The target is an adenylate kinase family enzyme from Bacillaceae.

Target sequence: MNRIMVMGASAGAGKSTFAKKLGEILDYEVYHLDALFWKPGWIEASLDEFRTSQEKIALTSRWIIEGNYSNSHDIRVAQADTIIYIHAPRLLCLYRVLKRWITHIGKTRSDMGKGCNEKMEWSFLTFIWTTYYPRKEKMKKRFEEIQQTSPEKKIILLQNKSEIANFLHELQTNHTNL

Starting minibinder sequence: QQYNFSNLSPETMRKFFLALYEFFAEYFGDDDDDVDEDFKITEETLEKLREIFARFGFTDEEFEMFLKAFGLN

A model of the two together, with the target as the first chain:
């Protein structure tokens, strides 16, 4: 595994945490698509900027890219040798988003996020909920197509906490023995 | 589909989301790392949600719009 996509069911699935742990074990740089998409001041990168940034990273020999962003999926898939999908139940994703929001407000003072949090967070919760199953079905079909056209690519589905922990443990044990 | 509850003050909206968090926390707990499936949405669960919505001044119609948007009806 040299060029690794980390994807997930939704926001709140644990993609970022998994990608960070994977990067620590492999000693790979981890790129978060949200960090490429959101410029300082919450300004969206243009589609061209967003795609160009990924093309530059994807041509390097070793990387972890975390995120779903479907309008640039083709760039990552073309260069990836491994795709890891993190599953999480629909309500659990929603709960984790709320939990993170509550704990960050308590730490950073509530004034910092008031105007943005209320409107963006409600519509964000709705978005997570309503797109969950359509996205899951689309990704399932997309992974089947990738396996048929590029059987050399590894597709790894991690369905629960036990599978995630076992995968990371096995990888850490094998990597250490190399 | 977006639901916009923009007639609530920022402070009231924050308290509403805190109430939702506490509701879900009864089912998932603080150690959600051990959770690998969702809890069951029952009529009892929906009634508890209705009470939370009512506490923050949402009408029954607004609650029904929420259920429809989230596919819970």
């Amino acid at each position: 595994m040299n060029r690794i996509m980390v994807m997930g069911a939704s926001a709140g699935a644990g993609k970022s945490t998994f990608a960070k742990k994977l990067g620590e074990i492999l000693d790979y740089e981890v790129y978060h698509l949200d960090a490429l998409f959101w410029k300082p001041g919450w300004i969206e990168a243009s589609l061209d900027e967003f795609r160009t940034s990924q093309e530059k990273i994807a041509l390097t020999s070793r990387w972890i890219i975390e995120g779903n962003y479907s309008n640039s999926h083709d760039i990552r898939v073309a260069q990836a040798d491994t795709i890891i999908y993190i599953h999480a139940p629909r309500l659990l994703c929603l709960y984790r988003v709320l939990k993170r929001w509550i704990t960050h407000i308590g730490k950073t003072r509530s004034d910092m996020g008031k105007g943005c949090n209320e409107k963006m967070e409600w519509s964000f919760l709705t978005f997570i909920w309503t797109t969950y199953y359509p996205r899951k079905e689309k990704m399932k079909k997309r992974f089947e197509e990738i396996q048929q056209t590029s059987p050399e690519k590894k597709i790894i589905l991690l369905q629960n906490k036990s599978e995630i922990a076992n995968f990371l443990h096995e990888l850490q044990t094998n990597h250490t023995n190399l | 589909q977006q639901y916009n509850f923009s007639n609530l003050s920022p402070e009231t909206m924050r308290k509403f989301f805190l109430a939702l968090y506490e509701f879900f926390a009864e089912y998932f707990g603080d150690d959600d790392d051990d959770v690998d499936e969702d809890f069951k949405i029952t009529e009892e669960t929906l009634e508890k949600l209705r009470e939370i919505f009512a506490r923050f001044g949402f009408t029954d119609e607004e609650f029904e719009m929420f259920l429809k948007a989230f596919g819970l009806n």

All structures and binding effects described here came from computation rather than measurement.

## Variant 1: A25V + D32N

In the starting design, the first reference, A25 in binder helix 1 lay against target Y95. Loop residue D32 also touched Y95, formed salt bridges with target R96 and K99, and hydrogen-bonded to R96 through its backbone. The A25V + D32N mutant was predicted to bind far less avidly than the reference.

It could not be placed reliably on the target. Valine may have crowded Y95, or neutralizing D32 may have cost useful charge pairing. Neither change was kept.

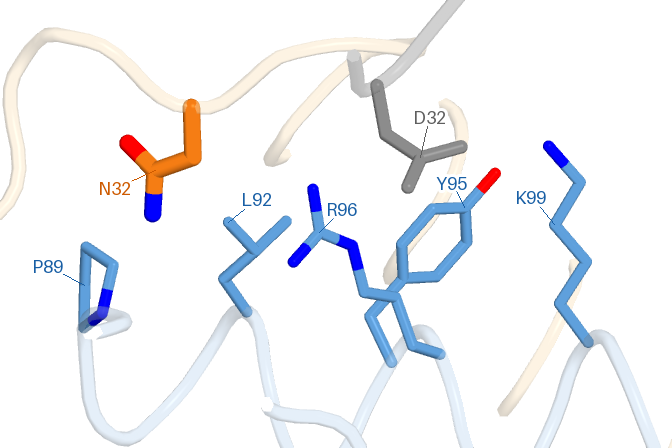
D32N laid onto the reference pose near target Y95, R96 and K99, with the old side chain gray, the new one orange and target residues blue. Dashes in these pictures mark polar contacts in a single prediction; the description keeps to bonds found in a majority of the models.

## Variant 2: Y21P + F24S

Both positions lie in binder helix 1, where Y21 contacted target Y95, L98, K99 and I102, and F24 contacted L91, Y95 and L98. The Y21P + F24S form was expected to grip the target much less tightly.

Again no trustworthy complex emerged, and the reference stood. Removing two rings probably uncovered a hydrophobic patch, and proline may also have disrupted the helix.

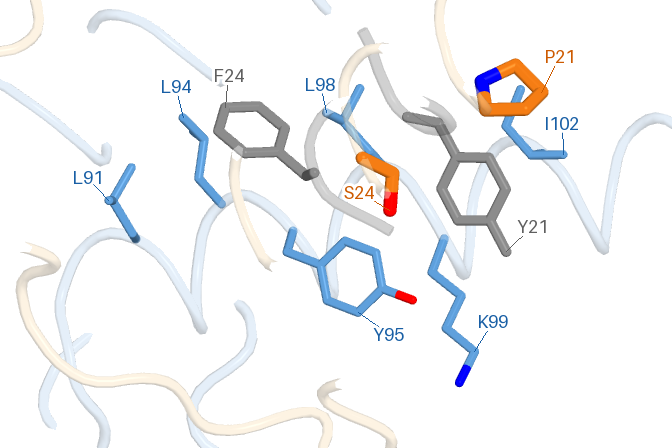
Y21P + F24S laid onto the reference pose beside target L91, Y95, L98 and I102.

## Variant 3: S9P + D36S

Binder loop residue S9 had no lasting contact with the target, while D36, in a later loop, rested against target N160. With S9P + D36S, predicted binding went down.

Neither new residue engaged the target consistently. Binder M13 gained target W122, but binder D32 and D38 lost hydrogen bonds and F24 left target L98. Serine may have been too small to support its loop, though proline could also have been responsible. The pair was dropped.

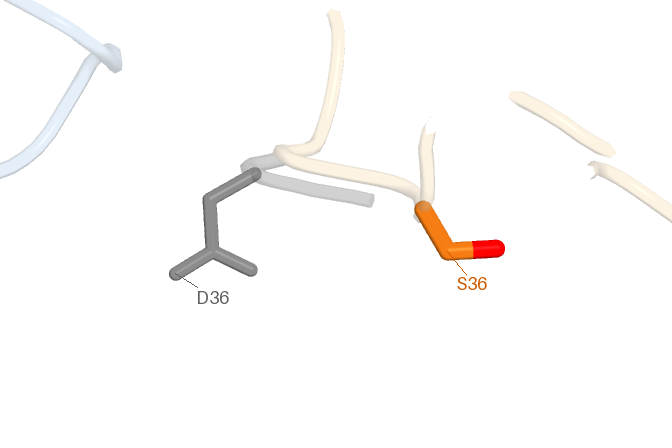
D36S, with the old binder laid onto the new pose and no target residue close enough to draw.

## Variant 4: D36T + A69Q

Binder D36 still lay against target N160, and A69 in helix 3 only grazed target W129 and T130. Following D36T + A69Q, the complex showed improved predicted binding and became the reference.

T36 kept the N160 contact, and Q69 reached target T126. Binder D32 gained target L92 but lost its salt bridge to K99. The longer glutamine or the branched threonine may have fitted the surface better; their contributions were not separated.

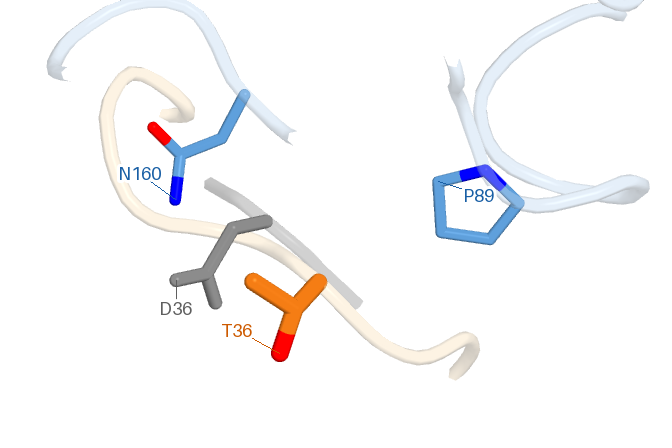
D36T beside target P89 and N160.

## Variant 5: E37W + I41V

In the binder's loop, E37 brushed target P89 and I41 sat against target L91. Relative to the reference, E37W + I41V sharply lowered the computed affinity.

W37 made fuller contact with P89, but V41 fell away from L91 and the pose shifted, with losses at target L92, K99 and W122. The bulky tryptophan may have displaced the loop, or valine may have been too short. Both were discarded.

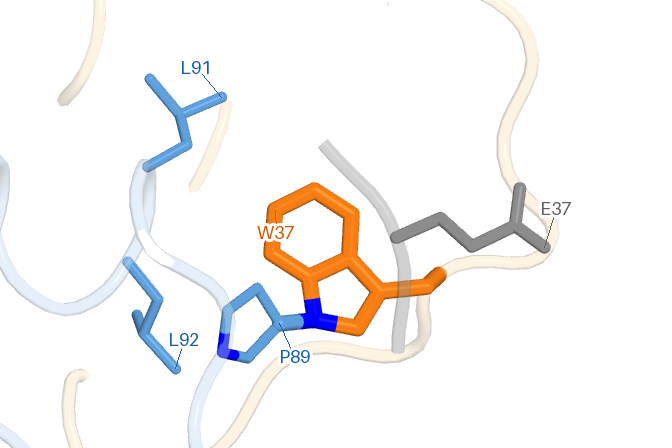
E37W near target P89, L91 and L92.

## Variant 6: L20M + D38V

L20 in binder helix 1 was only marginally in touch with target L98 and W122. Binder D38 nestled against target P89, R90 and L91 and hydrogen-bonded to the backbone of R90, L91 and L92. The L20M + D38V mutant was predicted to bind far less avidly.

It had no dependable placement and was set aside. Target L91 and L92 lie near the start of a helix, where exposed backbone NH groups welcome a carboxylate. Valine cannot supply this cap, making D38V the likelier cause, though it was not tested alone.

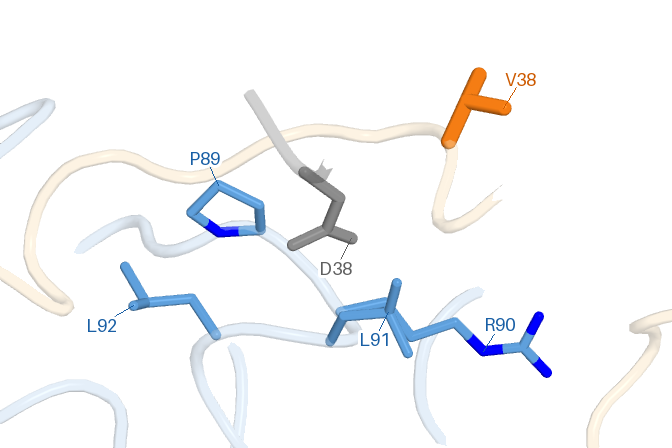
D38V laid onto the reference pose at target P89, R90, L91 and L92.

## Variant 7: D32A + Q69D

Binder D32 now touched target L92, formed salt bridges with R96 and K161, and hydrogen-bonded to R96. Binder Q69 lay against target T126. The D32A + Q69D form was modelled as gripping much less tightly.

A32 merely skimmed L92, and D69 just reached target T130. Binder D33 took over both salt bridges, yet binder F17 and F24 lost contacts. Restoring the charge pairs apparently could not offset poorer packing, and the reference remained.

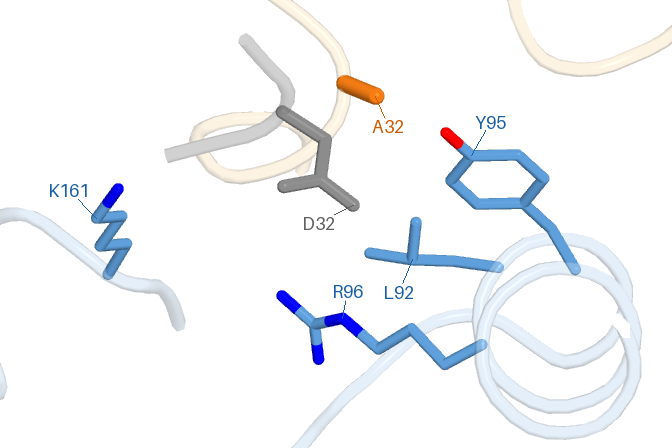
D32A near target L92, R96 and K161.

## Variant 8: R14T + E37R

R14 in binder helix 1 leaned on target W101, while binder E37 lightly touched target P89. With R14T + E37R, predicted binding fell steeply.

T14 still met W101, but R37 found no stable partner, and binder F24 lost target L94 and L98. Threonine favors helices less than arginine does, and a positive charge at 37 may suit the nearby basic surface poorly. Neither change was retained.

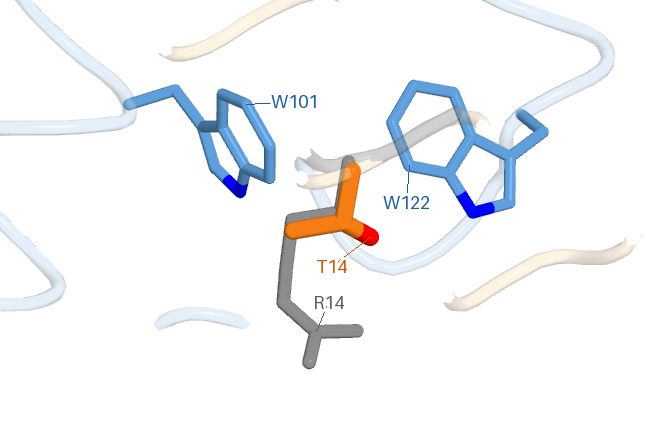
R14T beside target W101 and W122, with the old binder laid onto the new pose.

## Variant 9: F16M + V35A

F16 in binder helix 1 contacted target W122, and binder loop residue V35 contacted target L92. Following F16M + V35A, modelled binding improved, and this variant became the reference.

M16 stayed on W122, while A35 sat loosely among target P89, L92, Q159 and N160. Binder M13 gained target E118 and K119, and binder F17 also gained E118, although a few other contacts lapsed. Flexible methionine may have let the helix settle closer, or alanine may have eased the loop's fit.

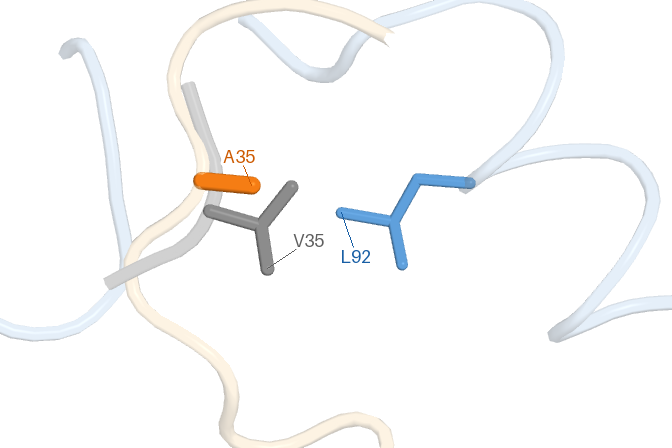
V35A beside target L92.

## Variant 10: D32E + D38E

In this reference, binder D32 had no persistent partner, while D38 still capped the target backbone at R90, L91 and L92. D32E + D38E greatly lowered the predicted affinity and was not adopted.

E32 touched target Y95. E38 abandoned the cap for a hydrogen bond to target Y133 and a salt bridge with K136. Since valine had also fared badly here, the site probably needed aspartate's length as well as its charge.

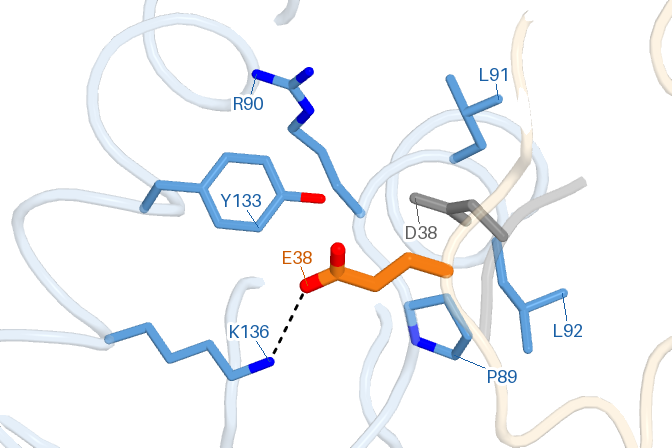
D38E among target R90, L91, L92, Y133 and K136.

## Variant 11: L20Y + I41Y

Binder L20 grazed target L98, and binder I41 rested on target L91. The L20Y + I41Y mutant was expected to bind far less avidly than the reference, which stayed in place.

Y20 pressed against L98, but Y41 hardly reached L91, and binder M13 and F17 lost their recent gains around target E118. Either ring may have disturbed the binder's own packing. Both replacements of I41 had now weakened the L91 contact, suggesting a preference for isoleucine's shape.

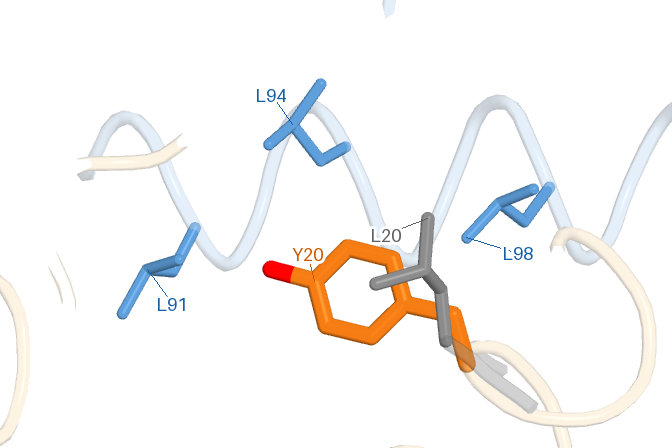
L20Y near target L91, L94 and L98.

## Variant 12: D32E + D33A

Binder D32 lacked a regular contact, and its neighbor D33 was at the fringe of target R96 and K161. The D32E + D33A form was predicted to grip about as tightly as the reference and was not carried forward.

E32 formed salt bridges with both R96 and K161, while A33 only brushed K161. Losing one acid may have offset the other's longer reach, or these exposed pairs may have been worth little. The tolerance of E32 here pointed to D38E as the main liability in variant 10.

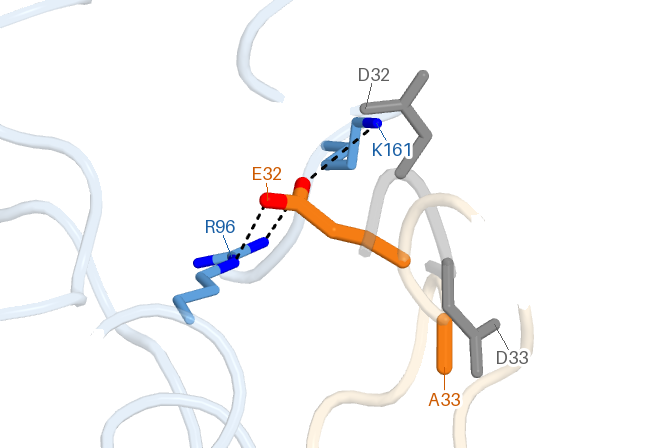
D32E + D33A beside target R96 and K161.

## Variant 13: D30Q + A35N

Binder D30 lightly contacted target K99, and A35 lay loosely by target P89, L92, Q159 and N160. With D30Q + A35N, computed binding dropped heavily.

Q30 held no contact, and N35 remained peripheral. Hydrogen bonds from binder D34 to target N160 and from binder D38 to target L91 disappeared. A lost charge or a larger residue at 35 may have unsettled the loop, and both changes were dropped.

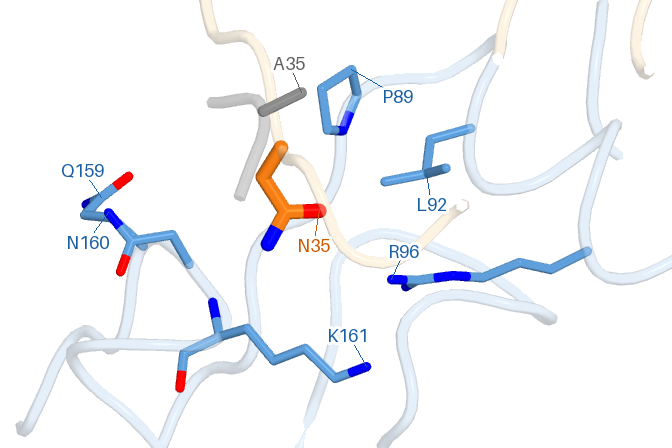
A35N near target P89, L92, Q159 and N160.

## Variant 14: Q69L + F70H

In binder helix 3, Q69 now just skimmed target W122 and T126. F70 lay against both and against target W129, to which its backbone also hydrogen-bonded. Following Q69L + F70H, predicted binding was severely impaired.

L69 made no lasting contact, and H70 retained only W122. The smaller, more polar histidine probably covered this tryptophan-rich surface poorly, though leucine may have contributed. The reference was unchanged.

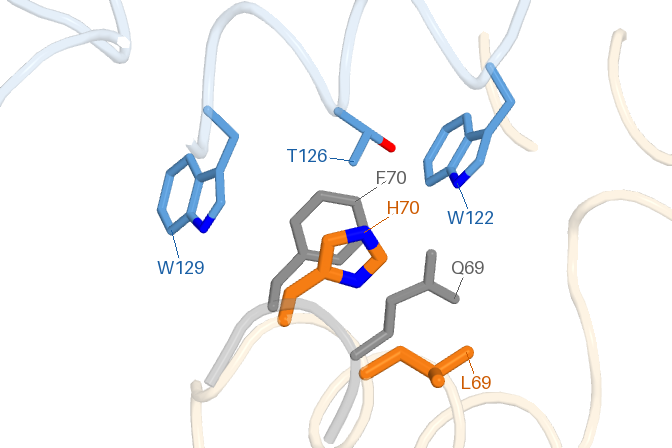
Q69L + F70H beside target W122, T126 and W129.

## Variant 15: F17M + D32E

F17 in binder helix 1 sat among target L98, W101, E118, E121, W122 and L125, while binder D32 remained without a steady partner. F17M + D32E raised the predicted affinity, and both changes were kept.

M17 preserved all six neighbors, and E32 touched target L92 and paired with R96. Binder L8 gained target W122 and binder L18 gained W101, while D38 exchanged its hydrogen bond to target L92 for one to Y133. Methionine may have adapted better to the pocket, but E32 could share the credit.

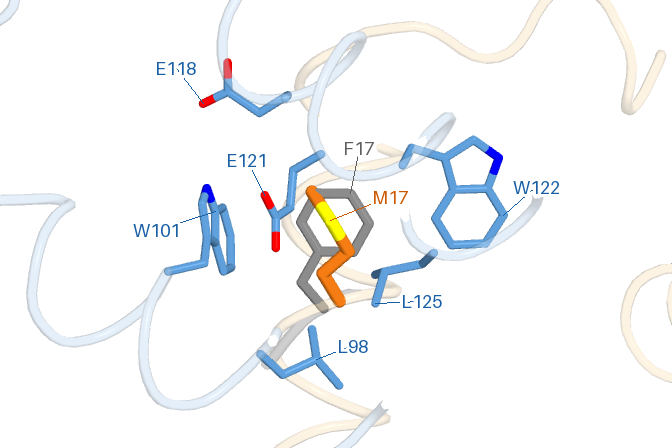
F17M among target L98, W101, E118, E121, W122 and L125.

## The final design

Variant 15 was the best overall, carrying F16M + F17M + D32E + V35A + D36T + A69Q. Its interface was modelled with confidence, and its predicted binding far exceeded that of the starting design.

Final sequence: QQYNFSNLSPETMRKMMLALYEFFAEYFGDDEDDATEDFKITEETLEKLREIFARFGFTDEEFEMFLKQFGLN

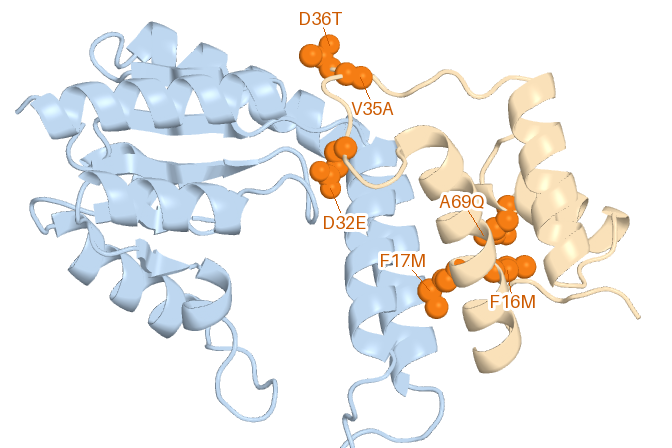
The final complex, with the target pale blue, the binder pale orange and side chains differing from the start as orange spheres.

Because changes came in pairs, the preferences at single positions remain inferences. The predictions favored hydrophobic coverage of two target helices: aromatic binder Y21, F24 and F28 along target L91, Y95 and L98, flexible M16 and M17 around target W122, and F70 against W122 and W129. Binder I41 completed the cover on target L91.

In the binder's acidic loop, they favored aspartate at 38 to cap the target backbone at R90 and L91, an acid at 32 near target R96, a small residue at 35, and threonine at 36 near target Q159 and N160. They disfavored proline in helix 1, polar replacements for F24 or F70, bulky aromatics at 20, 37 or 41, and either lengthening or neutralizing D38. New salt bridges did not rescue predicted binding when the cap or the hydrophobic packing was lost.